# Mutating an antibody Fv against a LuxR family regulator

Target, a LuxR family transcriptional regulator from Chitinophagaceae (possibly a single domain): MQTTATNRIETSLSSLSPREVEILYWIAEGKGSKEIAATLHLSVHTVQKHTKNIYRKLDVHNKIEALNKTKWLIASLYRNRN

Starting antibody Fv: VH: EVQLVESGGGLVQPGGSLRLSCAASGFTSNNDVMNWVRQAPGKGLEWVANIFSNPSLTYYVDSVRGRFTISRDNAKNSLYLQMNSLRAEDTAVYYCARLQYYDDGDDETEYIYWGQGTLVTVSS VL: DIQMTQSPSTLSASVGDRVTITCRASQSVSSSLAWYQQKPRKAPKLLIYKASSLESGVPSRFSGSGSGTEFTLTISSLQPDDFATYYCQQDEYVEWTFGGGTKVEIK

Computed backbone of the complex, before any changes:
């Protein structure tokens, strides 16, 4: 039964900003902060500030926890675009 | 000077289709999220959909999911909304709205730019 | 989904009046709250961003306050050009949400 986990993942996506979703997407694609900064035309400092906010909003402490908690949400975002 | 210009609105019967376009000009980066926002006659503003600079990332309001498809062409700086299975409730002025990010190395700020809108009328 | 509740829906006022419009979010939007003015058949015009920052070219009689879930737009002395509809908008999250609008009318 996946009801509780699914609800938390959907709630977690709804608590992220568009920029945070965008950064999380690239984190999930395996990019480090420097690569994300280059991809989005941001400073590395700005990427790290957003990453910190993502972790705080998701109530996680590291990249692995963040990706585990949001893996279903990212896939759901793709499925919800028609 | 930055500009957003919508086009493609018109009169269509229920069940029909329309494709809206928004041409963006004057922007110096693709660090943005493009949005469609609509306003039914005499009503408030309703967000419809967005698309990130990575065009694989999109999100829709529930009432249009499965009927509307947002897309963009980064080379042409253009945003599109394909609207199928149109209903009377979709009658509105459709605005292109661009969330543009700016980063000076210390802080990131954002600004939302609006087009002037294009009218879609769905009527028998 | 986050809901934005704007009040009042309609407000009658005279030139020179102090006008206050409120916006309540169903969950925290931090300071990611904008106020727009809209006149008939025109696109929304930005007045206030980040809850309290005045957009360039907007008269100083407009001010915004609040954070988290409760926000206020104030017009300190209403002018003839200010009769319009006002909307709050959050952009803290992926889906933007707008308040239902406040129409400011001549008393």
């Amino acid at each position: 039964m996946q009801t509780t986990a699914t609800n938390r993942i959907e709630t977690s996506l709804s608590s992220l900003s568009p920029r945070e979703v965008e950064i999380l997407y690239w984190i999930a694609e395996g990019k480090g902060s420097k690569e994300i900064a280059a991809t989005l035309h941001l400073s590395v400092h700005t990427v790290q500030k957003h990453t910190k906010n993502i972790y705080r909003k998701l109530d996680v402490h590291n990249k692995i926890e963040a990706l585990n908690k949001t893996k279903w949400l990212i896939a759901s975002l793709y499925r919800n675009r028609n | 000077e930055v500009q957003l210009v919508e086009s493609g609105g018109g009169l269509v019967q229920p069940g029909g289709s329309l494709r809206l376009s928004c041409a963006a000009s004057g922007f110096t980066s693709n660090n943005d999220v493009m949005n469609w926002v609509r306003q039914a006659p005499g009503k408030g503003l309703e967000w419809v959909a967005n698309i990130f600079s990575n065009p694989s990332l999109t999100y829709y309001v529930d009432s249009v999911r499965g009927r509307f498809t947002i897309s963009r062409d980064n080379a042409k700086n253009s945003l599109y909304l394909q609207m199928n299975s149109l209903r009377a409730e979709d009658t509105a002025v459709y605005y292109c709205a661009r969330l543009q990010y700016y980063d000076d190395g210390d802080d990131e700020t954002e600004y939302i730019y609006w087009g002037q809108g294009t009218l879609v009328t769905v009527s028998s | 989904d986050i809901q934005m509740t704007q009040s009042p829906s309609t407000l009658s006022a005279s030139v020179g009046d102090r006008v206050t419009i409120t916006c309540r979010a169903s969950q925290s939007v931090s300071s990611s709250l904008a106020w727009y003015q809209q006149k008939p058949r025109k696109a929304p015009k930005l007045l206030i961003y980040k809850a309290s920052s005045l957009e360039s070219g907007v008269p100083s009689r407009f001010s915004g306050s609040g954070s988290g879930t409760e926000f206020t737009l104030t017009i300190s002395s209403l002018q003839p050009d200010d009769f319009a509809t006002y909307y709050c908008q959050q952009d803290e999250y992926v889906e933007w949400t707008f308040g239902g609008g406040t129409k400011v009318e001549i008393k």

Binder residues carry H: for the heavy chain or L: for the light chain, and target residues have no prefix. Numbering is sequential along each chain.

In the starting model, CDR-H2 lay against the helix bearing P18, E22, Y25 and W26 and, with the nearby framework, reached the target's C-terminal end. The acidic CDR-H3 met R19 and the stretch from L42 to H50. CDR-L3 ran along S15 to S17 and reached K57.

Every verdict on binding came from a predicted interface, so structures and outcomes alike were computed, not measured. A script chose the mutations and applied them to the running best.

## 1. H:L57W and H:E108V

H:L57, in CDR-H2, rested against Y25 and Y78. H:E108, in CDR-H3, formed a salt bridge with R19 and a hydrogen bond to H50, and also touched L42 and T46.

The predicted effect of the pair was strongly negative. The model could not place the variant reliably. Valine cannot replace glutamate's polar bonds, and tryptophan may have crowded its site, but either mutation could have been responsible.

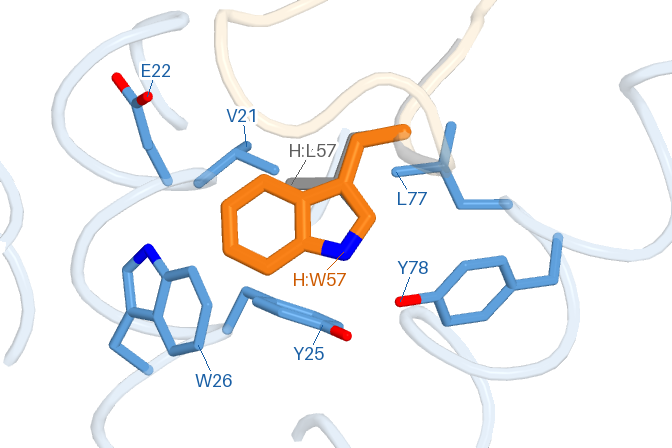
H:L57W near Y25, W26 and Y78, with the variant laid onto the earlier pose (old side chain gray, new one orange, target residues blue). Dashes in these pictures mark polar contacts in a single prediction; the description keeps to bonds found in a majority of the models.

## 2. H:P55D and H:T58I

Both CDR-H2 residues, H:P55 and H:T58, only grazed R81.

Predicted binding was about the same, and the starting design stayed. The H:D55 backbone hydrogen-bonded to R81, H:I58 leaned on the same arginine, and H:L57 added contacts with E22 and L77. Extra contact with the target's end, which may be mobile, apparently counted for little.

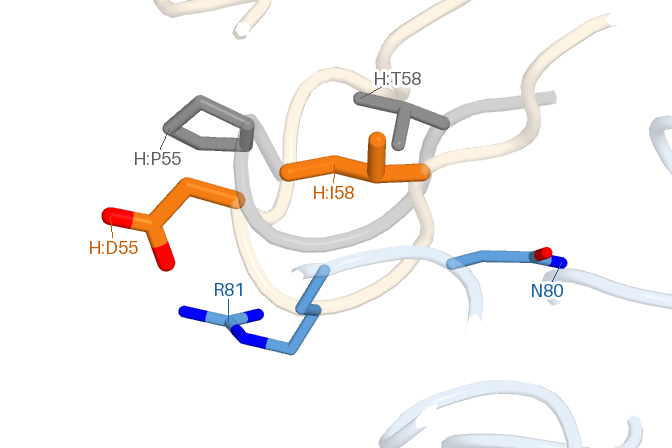
H:P55D and H:T58I with N80 and R81.

## 3. H:F52K and H:D103M

H:F52, in CDR-H2, covered P18 and E22. H:D103, in CDR-H3, sat against L42 and hydrogen-bonded to T46 and the S43 backbone.

By the model, this variant was far less likely to bind, and no dependable pose emerged. It gave up both an aromatic surface and a carboxylate suited to accepting hydrogen bonds. Which loss mattered more was not resolved.

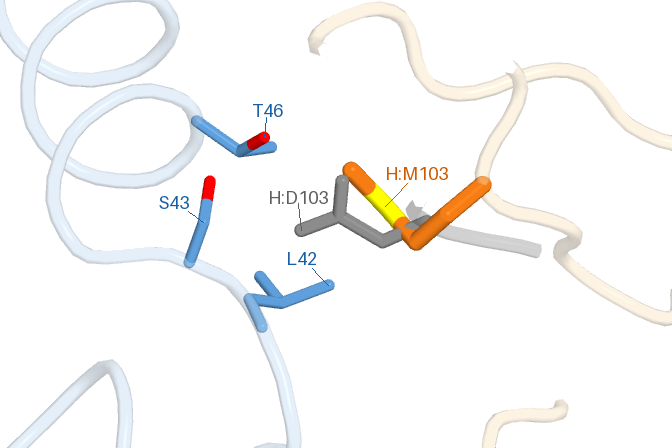
H:D103M with L42, S43 and T46.

## 4. L:V94D

In CDR-L3, L:V94 made a backbone-to-backbone hydrogen bond with L16 and nestled against V21.

The mutant was predicted to bind more weakly. Aspartate kept the backbone bond but lay against P18 instead of V21. A charge was probably a poor match for these nonpolar neighbours.

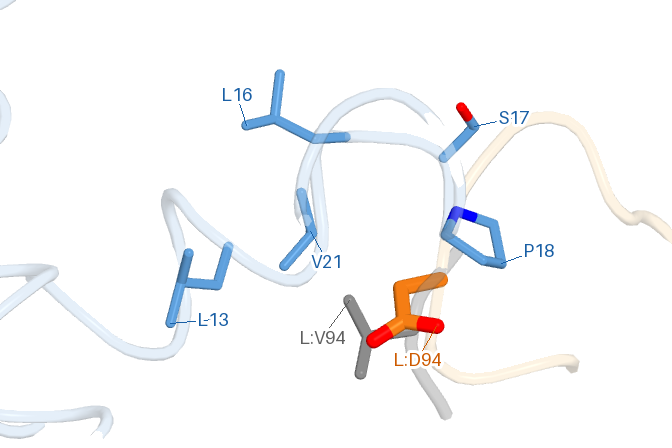
L:V94D with L16, P18 and V21.

## 5. L:Y93D

The adjacent CDR-L3 residue, L:Y93, lay across S15.

The predicted effect was negative. L:D93 touched S14 instead, and its short, charged side chain likely could not replace the broad surface of the ring.

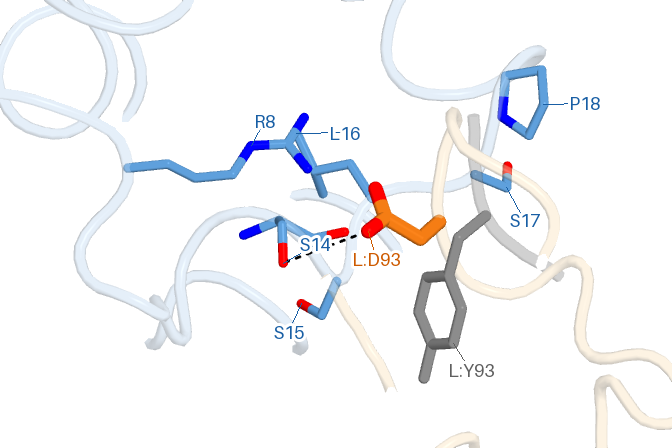
L:Y93D with S14, S15 and L16.

## 6. H:L57Y and H:Y59H

In CDR-H2, H:L57 contacted Y25 and Y78, while H:Y59 rested on L77.

The model rated the double mutant less likely to bind. Yet H:Y57 kept both contacts and added a hydrogen bond to E29, H:H59 hydrogen-bonded to Y25, and H:F52 also reached Y25. These contacts did not explain the decline. Both variants with an aromatic residue at H:57 fared worse, though each carried a second mutation.

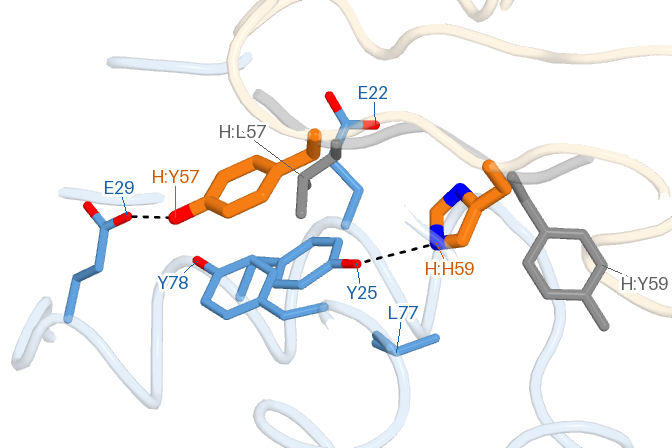
H:L57Y and H:Y59H with Y25, E29, L77 and Y78.

## 7. H:S53K

H:S53, in CDR-H2, was hydrogen-bonded to E22.

The model saw little difference, and the mutation was not kept. Lysine only brushed E22, forming no salt bridge, while H:N54 picked up Y25. The serine's bond seemed dispensable.

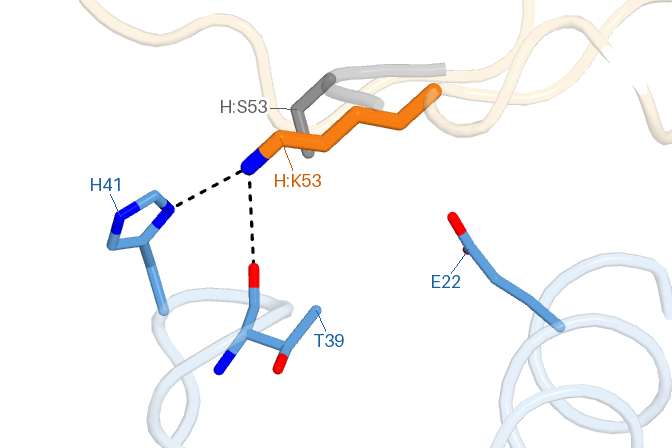
H:S53K with E22, T39 and H41.

## 8. H:V33F

H:V33, in CDR-H1, made only glancing contact with P18.

The variant was predicted to bind more tightly and became the running best. Phenylalanine settled against P18, although L:E92 lost its backbone hydrogen bond with S17. Aromatic rings pair well with proline, and the larger side chain probably filled space that valine had left open.

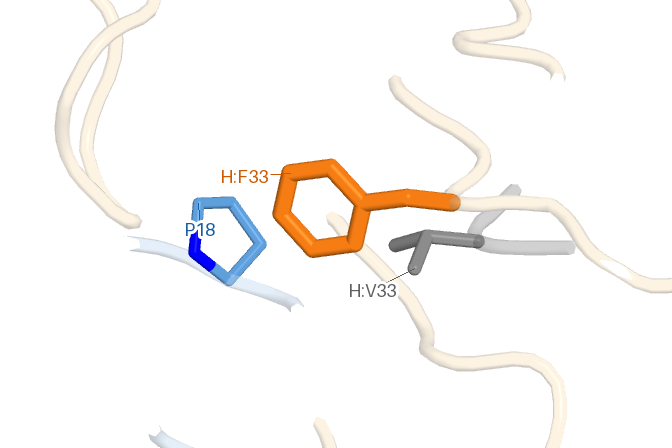
H:V33F with P18.

## 9. H:D107Y and L:E92I

Each of these acidic residues held a salt bridge: H:D107 in CDR-H3 with K49, and L:E92 in CDR-L3 with K57.

Together they had a negative predicted effect. Tyrosine merely skimmed T46 and K49, and isoleucine hardly reached L16, S17 and P18. Contacts gained by H:Y59 with N80, and by H:Y60 and H:G66 with N82, did not compensate. The lost charge pairing was the likely cause, though neither bridge was tested alone.

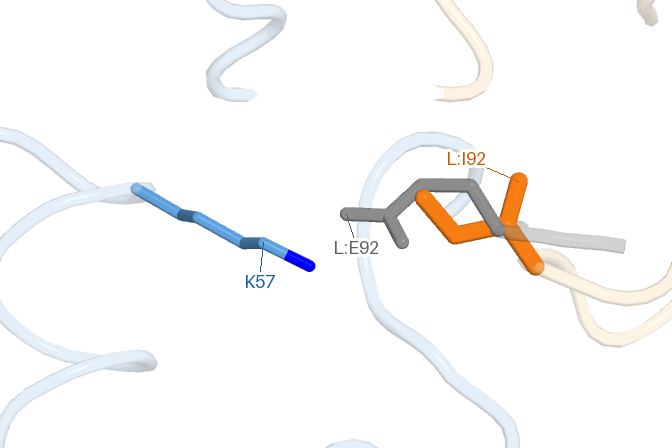
L:E92I with K57.

## 10. H:D106S

H:D106, in CDR-H3, hydrogen-bonded to K49 through its backbone.

The predicted effect was neutral, leaving the running best unchanged. Serine had only faint contact with H45, T46 and K49. Unlike its neighbour H:D107, this aspartate had formed no salt bridge, which may be why it could be spared.

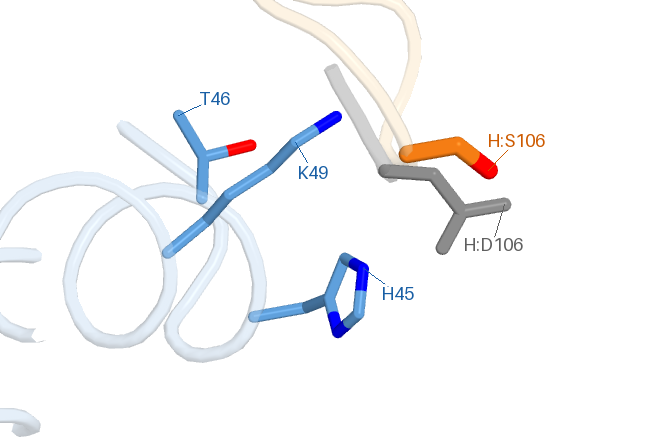
H:D106S with H45, T46 and K49.

## 11. H:T58Q

In the running best, H:T58 of CDR-H2 had no lasting contact with the target.

Predicted binding hardly moved, so threonine stayed. Glutamine lay against R81, as isoleucine had in round 2, and again that contact brought no evident benefit.

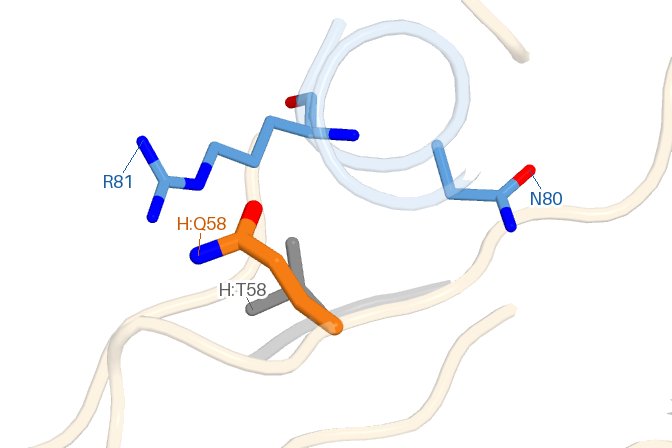
H:T58Q with N80 and R81.

## 12. L:S30Y and L:D91S

Neither L:S30 in CDR-L1 nor L:D91 in CDR-L3 touched the target consistently.

This variant was more likely to bind, by the model, and both mutations were carried forward. L:Y30 just reached K57, and L:S91 just reached P18. Such light contacts explained little. The ring may have sheltered the lysine, or removing an acid near P18 may have helped, but the two were not separated.

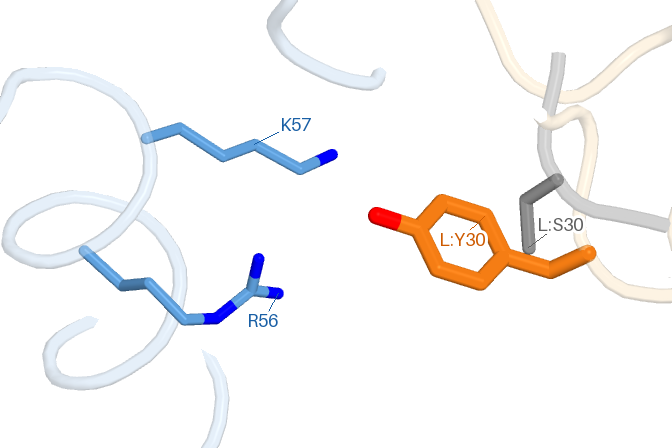
L:S30Y with R56 and K57.

## 13. H:S56G

H:S56, in CDR-H2, made a backbone hydrogen bond to R81.

The predicted effect was positive, and the mutant became the running best. Glycine itself made no stable contact, and H:S53 lost its bond to E22. However, the H:N54 backbone gained hydrogen bonds to E22 and W26, and H:N31 gained one to the H41 backbone. Glycine allows backbone angles that other residues disfavor, so it may have let the loop settle against the helix.

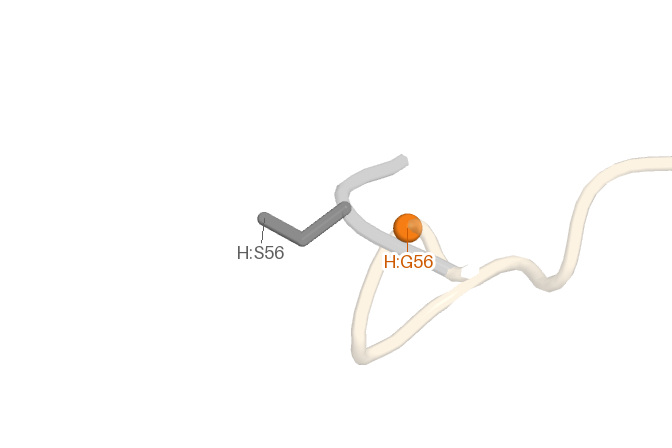
H:S56G, with the old binder laid onto the new pose and no target residue near enough to draw.

## 14. H:Y101H

H:Y101, in CDR-H3, lay along R19 and hydrogen-bonded to its backbone.

Weaker binding was predicted. Histidine still touched R19 but lacked the hydrogen bond, and H:N54 lost contact with L40. The smaller ring probably could not match the reach of tyrosine's hydroxyl.

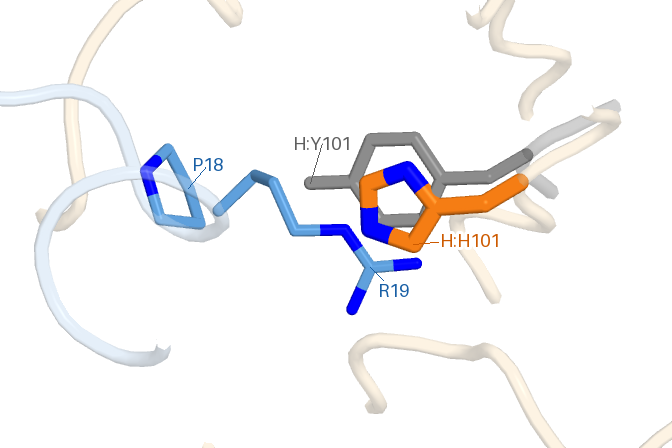
H:Y101H with P18 and R19.

## 15. H:D106N

H:D106 of CDR-H3 still had its backbone hydrogen bond to K49.

The model found the variant about as likely to bind, and aspartate was retained. Asparagine preserved the backbone bond. Together with round 10, this suggested that the position did not need a charge.

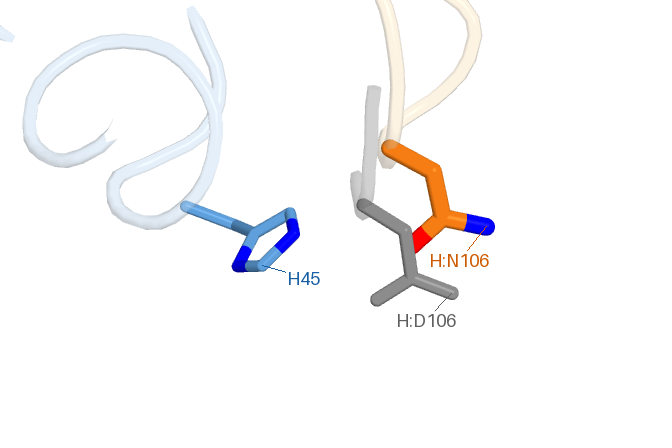
H:D106N with H45.

## 16. H:F52Y and H:Y101V

H:F52 of CDR-H2 now covered P18, V21 and E22, and H:Y101 of CDR-H3 still held R19 by packing and a hydrogen bond.

The pair was predicted to bind far more weakly, with no trustworthy pose. Valine lacks both the ring and the hydroxyl of H:Y101, so the result fitted round 14. An added hydroxyl at H:52 may also have been hard to accommodate, but that was not tested separately.

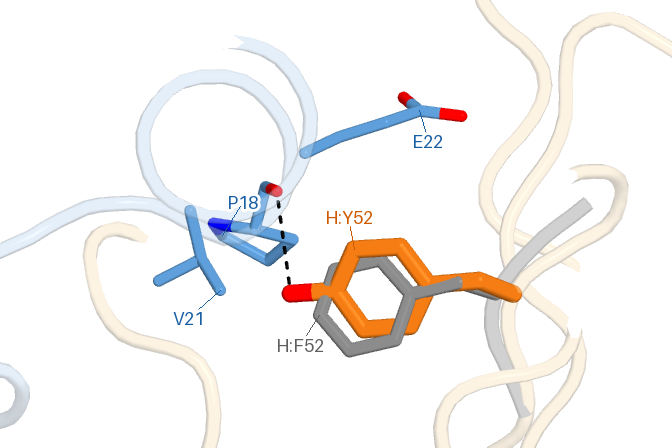
H:F52Y with P18, V21 and E22.

## 17. H:Y59D

By this stage H:Y59, in CDR-H2, rested on R8 and I9 near the target's N-terminus.

The predicted effect was negligible, and the mutation was not adopted. Aspartate kept no regular contact with the target, suggesting that the tyrosine's packing had contributed little.

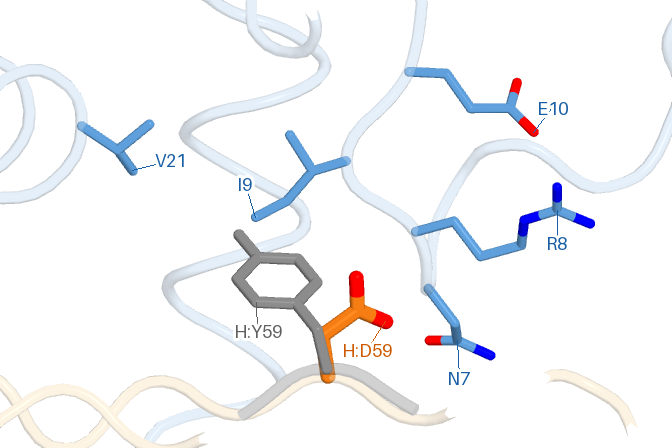
H:Y59D with N7, R8 and I9.

## The overall best

The design from round 13 was the overall best, carrying H:V33F, H:S56G, L:S30Y and L:D91S. By the model it was far more likely to bind than the starting Fv, although confidence in its interface was only moderate. Its CDR-H2 and nearby framework had exchanged contacts at the target's C-terminal end for contacts with N7 to I9.

Final design: VH: EVQLVESGGGLVQPGGSLRLSCAASGFTSNNDFMNWVRQAPGKGLEWVANIFSNPGLTYYVDSVRGRFTISRDNAKNSLYLQMNSLRAEDTAVYYCARLQYYDDGDDETEYIYWGQGTLVTVSS VL: DIQMTQSPSTLSASVGDRVTITCRASQSVYSSLAWYQQKPRKAPKLLIYKASSLESGVPSRFSGSGSGTEFTLTISSLQPDDFATYYCQQSEYVEWTFGGGTKVEIK

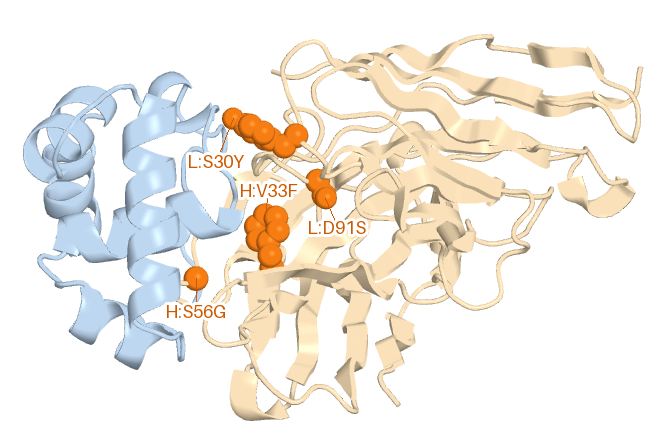
The whole final complex, with the target pale blue, the binder pale orange and side chains that differ from the start shown as orange spheres.

## What the predictions favored on this target

The predictions favored nonpolar cover around P18, with phenylalanine at H:33 and valine rather than aspartate at L:94. Tyrosine was preferred at H:101, against R19, and at L:93, against S15. Glycine at H:56 was favored too, apparently for the backbone bonds it let H:N54 make to E22 and W26.

The evidence elsewhere came from paired mutations and was less certain. It supported keeping H:F52 over P18 and V21, H:D103 at S43 and T46, and the acids H:E108, H:D107 and L:E92 opposite R19, K49 and K57. L:Y30 and L:S91 were favored as a pair.

H:53, H:55, H:58, H:106 and, in the final pose, H:59 tolerated the substitutions tried, and added contact with the target's C-terminal end brought no predicted gain. The changes to avoid, by the model, were aspartate at L:93 or L:94, a smaller residue at H:101 and, more tentatively, an aromatic residue at H:57 or uncharged replacements for the salt-bridging acids.